# Mutations in a minibinder against an ArsR family transcriptional regulator

Target, an ArsR family transcriptional regulator: MTLTFIYGDVCIYTTMKIDDMCEIECKHEDTIEEVKSELPADDILLKVSETFKVFGDLTRLKILQALFRRELCVCDLTEVLEANQSTISHQLRILRQNNLVKFRKEGKMAYYSLADDHVEKIIEMGLEHAKE

Starting binder: SNLSPEEQALEEFADKLFLAIMQALEKEFPDKQDVIDMFFLFFADNENILKVLIEDPEEFAKKAREYMKEEGISPEDTERGIELAVEALEELQ

This is the structural model for those sequences.
């Protein structure tokens, strides 16, 4: 006879050699239900997923890093990234449509910055993780 | 995003159109950065304006003329930029 023991959220089994059978049951039912109750709704996770896809481009990430705690115009960004203006303008449109950057108009100039503190934190944490 | 498949396709076409227009402006106005910047701002300030270009080029032209006049861009440069935008649309269709 084989006995299987479950202690709270940890799947533990102990085999006592009584019969010809050793069964392993590994279900953390309390943990599973807790995780299910804590998962965000799918529509929220989809939005997060789409946001990360926008971050997942090297050129866009370079633009976002260049705008970290500063404002730059398109002309500045073309020089920093050594890219043509149409390429930078296109990437800025994508970033703005996804609420990762904002701009303000001053005369004939558009000055870009990161949309909010959350975008700054995501960039900062991504760099910290990559440097570890 | 939360866009329908049809809305997503239109947005993707608008992205290609935007890039084509900016490339054309960059080539046409290499020494007139203010014209390029003002068309970029026009597209940025008017979120749906590329869809207007696709559906009603005359309304696009009207809005562009009003915007560029207010910002001090010459009528000549404005009309040339509008023409490039319409040509870019025709090339992509």
């Amino acid at each position: 006879m084989t006995l299987t023991f479950i202690y709270g959220d940890v799947c533990i089994y102990t085999t006592m050699k009584i019969d010809d059978m050793c069964e392993i049951e590994c279900k953390h039912e309390d943990t599973i239900e807790e995780v299910k109750s804590e998962l965000p709704a799918d529509d929220i996770l989809l939005k997060v997923s789409e946001t990360f896809k926008v971050f997942g481009d090297l050129t866009r990430l370079k633009i976002l890093q260049a705008l970290f705690r500063r404002e730059l115009c398109v002309c500045d960004l073309t020089e920093v990234l050594e890219a043509n203006q149409s390429t930078i303008s296109h990437q800025l449109r994508i970033l703005r449509q996804n609420n990762l950057v904002k701009f303000r108009k001053e005369g004939k100039m558009a000055y870009y910055s990161l949309a909010d503190d959350h975008v700054e934190k995501i960039i900062e944490m991504g760099l910290e993780h990559a440097k570890e | 995003s939360n866009l329908s498949p049809e809305e997503q396709a239109l947005e993707e076409f608008a992205d290609k159109l935007f890039l084509a227009i900016m490339q054309a402006l960059e080539k046409e106005f290499p020494d007139k950065q203010d014209v390029i910047d003002m068309f970029f701002l026009f597209f940025a300030d008017n979120e749906n304006i590329l869809k207007v270009l696709i559906e009603d080029p005359e309304e696009f032209a009207k809005k562009a003329r009003e915007y560029m006049k207010e910002e001090g861009i010459s009528p000549e440069d404005t009309e040339r930029g509008i023409e490039l935008a319409v040509e870019a649309l025709e090339e992509l269709q």

All structures and binding outcomes here were computed, and none was checked by experiment.

## 1. Asp45 to Glu

Mutating Asp45 to Glu in binder helix 2 was expected to enhance affinity. Aspartate had only grazed the target's Phe103 and Lys105. Glutamate, one carbon longer, packed against the ring and formed a salt bridge with the lysine, so reach probably mattered. This mutant became the parent sequence.

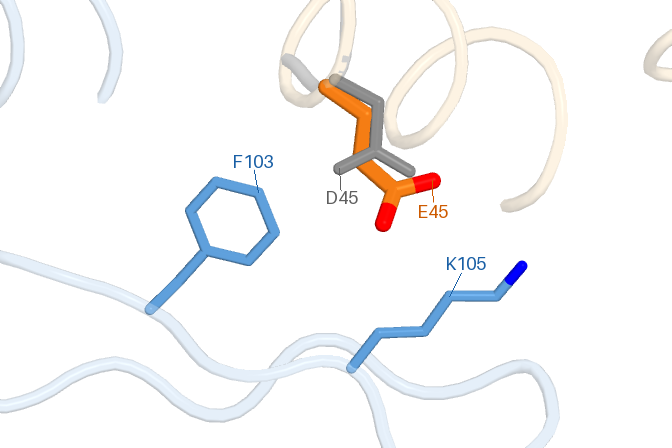
Asp45 to Glu beside Phe103 and Lys105, with the old side chain gray, the new one orange and target residues blue. Only one of the repeated predictions is pictured each time, with dashes for its possible hydrogen bonds; the text follows the consensus of the predictions, so the two can differ.

## 2. Asp37 to Gln, Phe40 to His, Ala44 to Thr

Together, these helix 2 mutations came out far ahead in the prediction. Gln37 exchanged a hydrogen bond to the target's Gln85 for packing on Met109. His40 kept phenylalanine's packing on target Val74 and Ser89, while its polar ring added hydrogen bonds to Ser89 and Tyr112. Thr44 lay against target Arg96 and Phe103, without alanine's backbone hydrogen bond to Arg96. No mutation could be credited alone, and all three were carried forward.

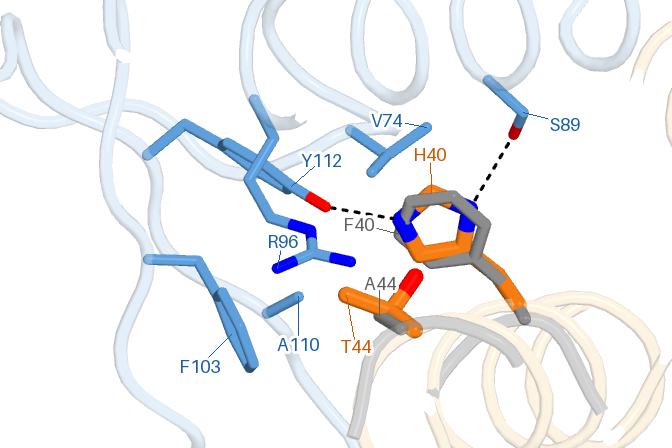
Phe40 to His and Ala44 to Thr, with target Val74, Ser89, Arg96, Phe103 and Tyr112.

## 3. Glu45 to Asp

Returning Glu45 to Asp was inferior by the score. In the parent sequence, glutamate still packed on the target's Phe103, though its salt bridge was no longer evident. Aspartate scarcely reached Phe103 or Lys105, again suggesting that length mattered. Glu45 stayed.

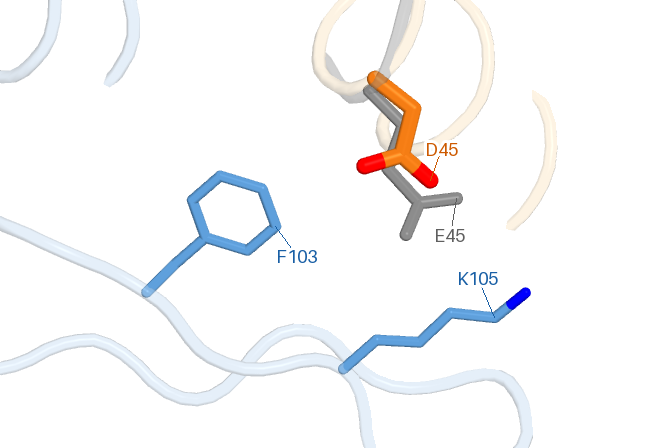
Glu45 to Asp near target Phe103 and Lys105.

## 4. Tyr67 to Thr

Replacing Tyr67 with Thr in helix 4 left predicted affinity about the same. Tyrosine had hydrogen-bonded to the target's Lys105 in the starting design but by now only brushed it, so threonine's lack of steady contact apparently cost little. The parent sequence was retained.

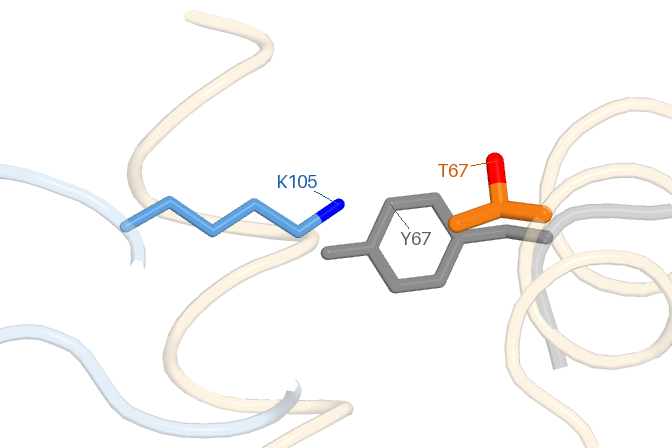
Tyr67 to Thr near target Lys105.

## 5. Asp15 to Asn

The Asp15 to Asn mutation in helix 1 was computed to be favorable. Aspartate had made a salt bridge with the target's Arg93 and both packed on and hydrogen-bonded to His90. Asparagine instead hydrogen-bonded to Arg93 and Gln97. A neutral amide, able to donate as well as accept, may have suited these neighbors better. Asn15 joined the parent sequence.

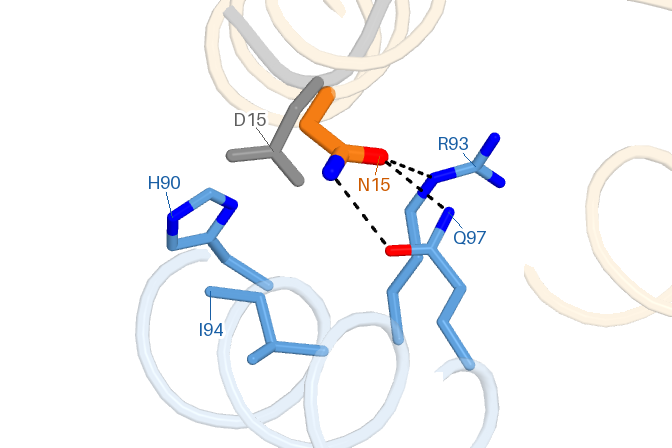
Asp15 to Asn among target His90, Arg93, Ile94 and Gln97.

## 6. Glu11 to Ala

Trimming Glu11 to Ala in helix 1 was expected to reduce affinity sharply. Glutamate had hydrogen-bonded to the target's Gln97, which a methyl group cannot do, and the mutant could not be placed reliably on the target. One bond hardly explained so much; the lost negative charge near target Arg93 may also have mattered. Glu11 was kept.

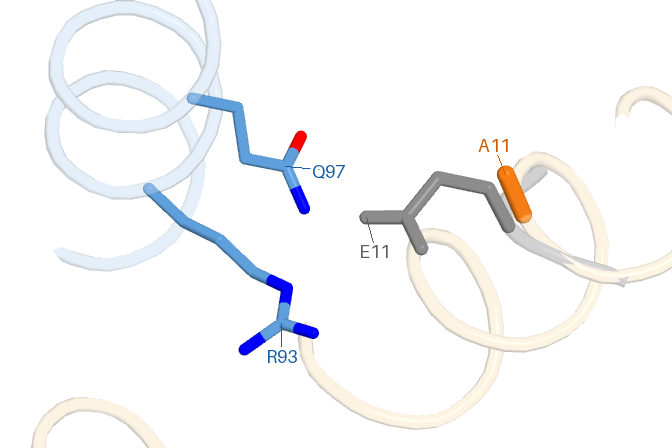
Glu11 to Ala, laid onto the earlier design's pose, with target Arg93 and Gln97.

## 7. Glu11 to Lys, Glu45 to Lys, Leu50 to Asp

This mutant fell far behind in the prediction and was dropped. Its binding position was uncertain, so no new contacts could be read. In the parent sequence, Glu11 bonded to target Gln97, Glu45 packed on Phe103, and Leu50 in helix 3 grazed Arg93. Lysines may have been repelled by this basic surface, though the mutations were not separated.

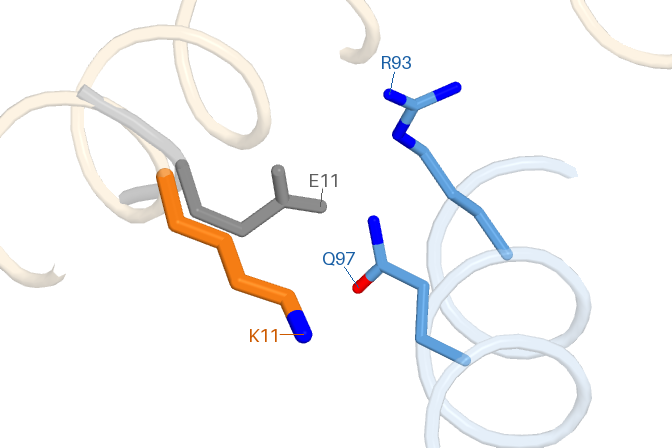
Glu11 to Lys, laid onto the earlier design's pose, with target Arg93 and Gln97.

## 8. Glu71 to Lys

Changing Glu71 to Lys in helix 4 was computed to be unfavorable. A salt bridge with the target's Lys105 gave way to two positive charges close together, and binder Asp34 also lost its bridge to target Lys108. Losing these charge pairs was the likely cause, and Glu71 remained.

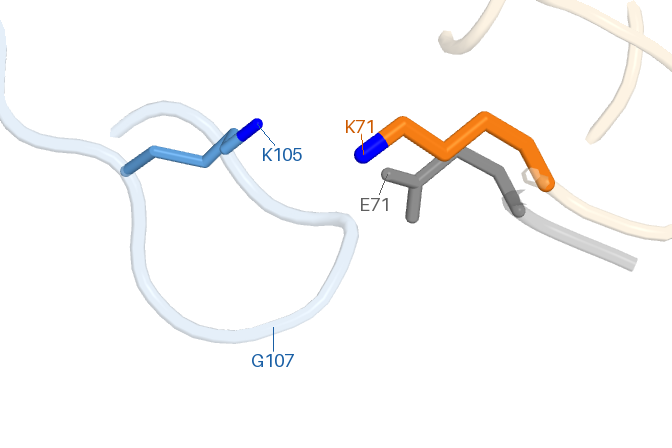
Glu71 to Lys beside target Lys105 and Gly107.

## 9. Leu19 to Lys, Leu41 to Val, Gly72 to Ile

The combination was inferior by the score and was not adopted. In helix 1, Lys19 kept leucine's contact with the target's His90 but lost Ser86. In helix 2, the shorter Val41 still met target Phe103, Lys105 and Ala110 but no longer Lys108 or Met109. Loop residue 72 only skimmed Lys108 either way. Reduced packing at either leucine position could have been responsible.

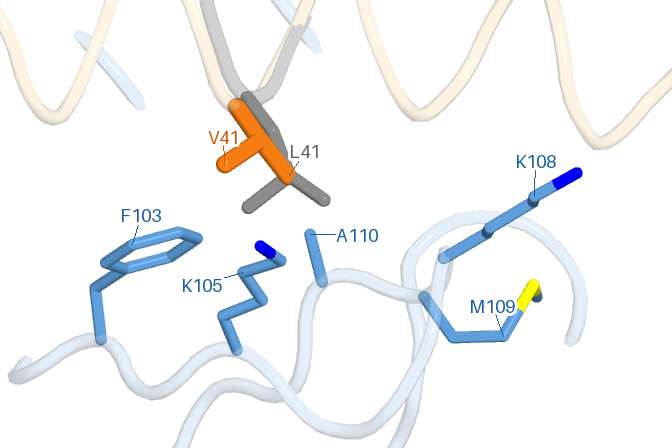
Leu41 to Val against target Phe103, Lys105, Lys108, Met109 and Ala110.

## 10. Thr44 to Asp, Leu50 to Tyr, Tyr67 to Gln

Predicted affinity dropped steeply with these mutations. Asp44 kept threonine's packing and added salt bridges to the target's Arg93 and Arg96 and a hydrogen bond to Tyr112. Tyr50 packed on target Arg93, while Gln67 made no lasting contact. Binder His40 lost its contact with target Val74, but otherwise the contacts did little to explain the result. The parent sequence stood.

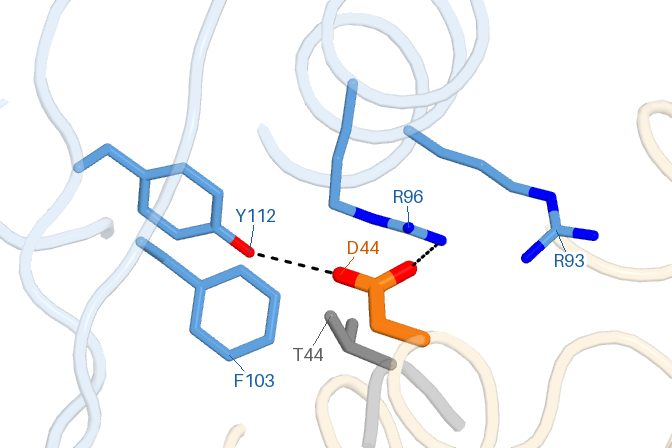
Thr44 to Asp with target Arg93, Arg96, Phe103 and Tyr112.

## 11. Glu45 to Phe

The Glu45 to Phe mutant came out behind in the prediction and was set aside. Its ring extended the packing from target Phe103 to Lys105 and Ala110, but binder Leu41 lost Phe103 and binder Asp34 lost its salt bridge to Lys108. Taken with the aspartate results, this suggested a need for reach without bulk, perhaps with negative charge.

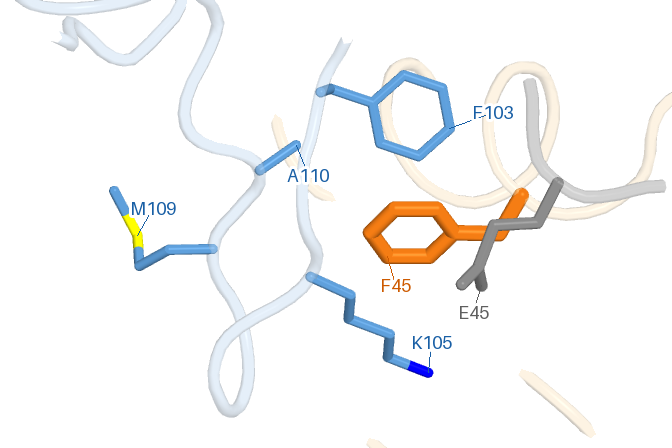
Glu45 to Phe beside target Phe103, Lys105, Met109 and Ala110.

## 12. Ser1 to Asn, Asn15 to Asp, His40 to Tyr

These changes were computed to be strongly unfavorable and were discarded. Binder residue 1 made no steady contact in either form. Asp15 regained its earlier contacts with target His90 and Arg93 but gave up Gln97, reversing a favorable mutation. The larger Tyr40 added packing on target Ala110 and Tyr112 but lacked histidine's hydrogen bond to Ser89. Its share of the loss was unknown.

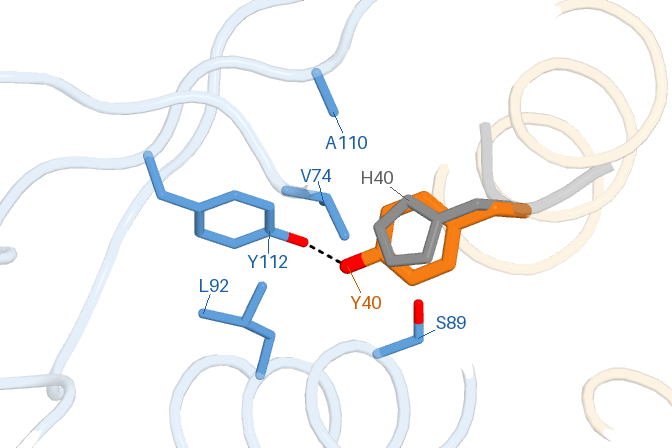
His40 to Tyr among target Val74, Ser89, Leu92, Ala110 and Tyr112.

## 13. Ile36 to Leu

Swapping Ile36 for Leu in helix 2 made no clear difference to the score. Leucine packed on the target's Gln85, which isoleucine had hardly reached, but nonpolar contact with this polar residue seemed to add little. The parent sequence kept Ile36.

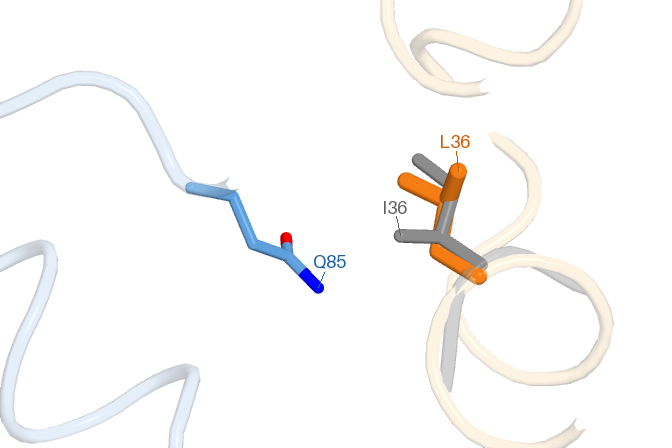
Ile36 to Leu next to target Gln85.

## 14. Glu26 to Arg

Mutating Glu26 to Arg in helix 1 was expected to reduce affinity greatly. Glutamate had packed on the target's Asn84 and Gln85 and hydrogen-bonded to the Gln85 and Ser86 backbone and the Ser86 side chain. Arginine kept only the Gln85 packing. A carboxylate suits the free backbone NH groups at the start of a helix, and arginine, a donor, presumably could not substitute. Glu26 stayed.

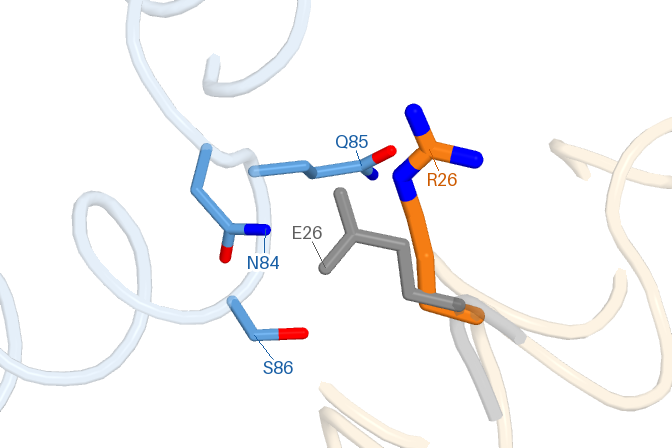
Glu26 to Arg at target Asn84, Gln85 and Ser86.

## 15. Leu19 to Ile, Met22 to Thr, Gln23 to Ser

This helix 1 mutant was far inferior by the score and was not kept. Ile19 lost contact with the target's Ser86, and Thr22 with Ser89. Ser23 traded packing on Ser86 for a hydrogen bond, and binder Asn15 lost its bond to target Gln97. The shorter or beta-branched side chains may together have fitted the target helix less closely.

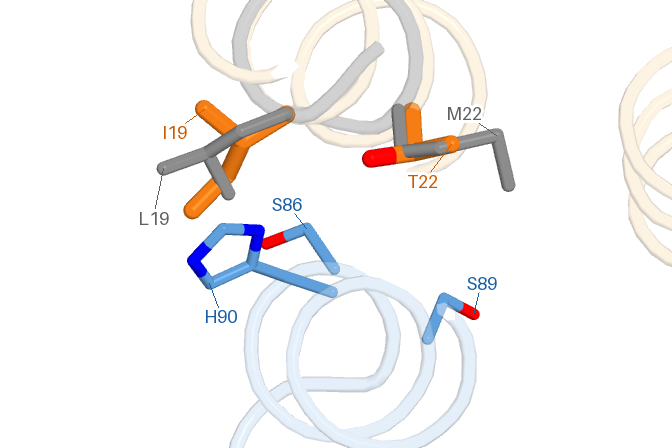
Leu19 to Ile and Met22 to Thr facing target Ser86, Ser89 and His90.

## 16. Leu19 to Gln, Asp34 to Glu, Glu71 to Tyr

The prediction put this mutant behind the parent sequence, which was retained. Gln19 lost the target's Ser86, as lysine and isoleucine had. Glu34 preserved the salt bridge to target Lys108 and added packing. Tyr71 replaced the Lys105 salt bridge with packing and a hydrogen bond, and made a backbone hydrogen bond with Lys108. The losses at 19 and 71 were plausible causes, but neither was isolated.

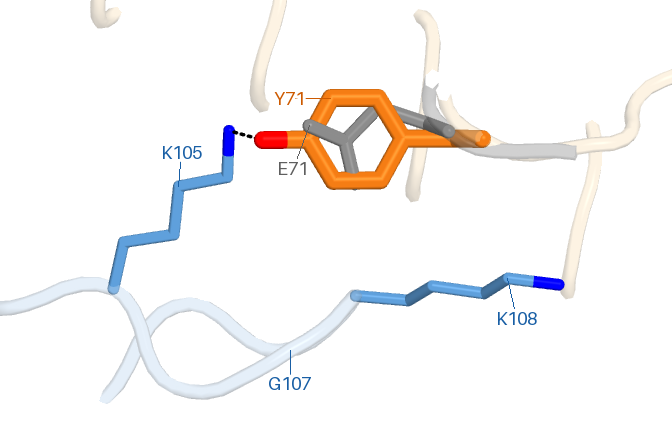
Glu71 to Tyr near target Lys105, Gly107 and Lys108.

## The best design and what the target favored

The best design carried Asn15, Gln37, His40, Thr44 and Glu45. It came out far ahead of the start in the prediction, with a confidently modelled interface.

Final binder: SNLSPEEQALEEFANKLFLAIMQALEKEFPDKQDVIQMFHLFFTENENILKVLIEDPEEFAKKAREYMKEEGISPEDTERGIELAVEALEELQ

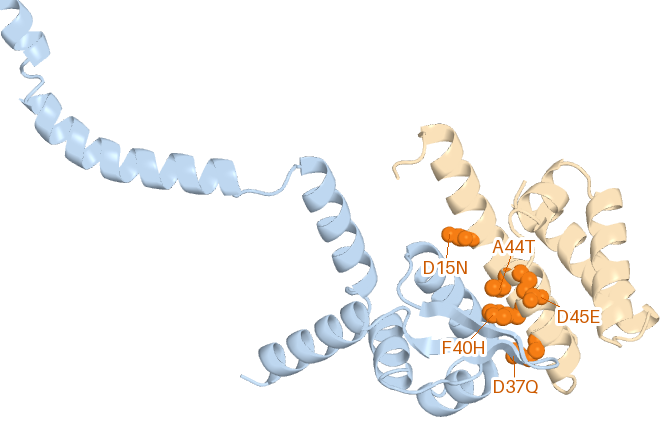
The final complex, with the target pale blue, the binder pale orange and side chains that differ from the start as orange spheres.

The predictions favored acids at binder position 26, facing the target's Gln85 and Ser86 backbone, at 11, facing Gln97, and at 71, facing Lys105. Position 45 did best with glutamate reaching target Phe103, while 15 preferred a neutral amide between Arg93 and Gln97.

Evidence for the rest came from combined mutations or contacts alone. Binder Phe18, Leu19 and Met22 supplied nonpolar packing along the target helix from Ser86 to Arg93, and Leu41 covered the strands around Phe103 and Ala110. Gln37, His40 and Thr44 were favored as a set, with the histidine bonding to target Ser89 and Tyr112, while binder Asp34 paired with target Lys108. Binder positions 36 and 67 tolerated change.

The predictions argued against positive charge in place of the interface glutamates, truncation at 11 or 45, and a bulky ring at 45. Less directly, they discouraged replacing Leu19, Met22 or Leu41, and extra salt bridges or packing did not by themselves improve the score.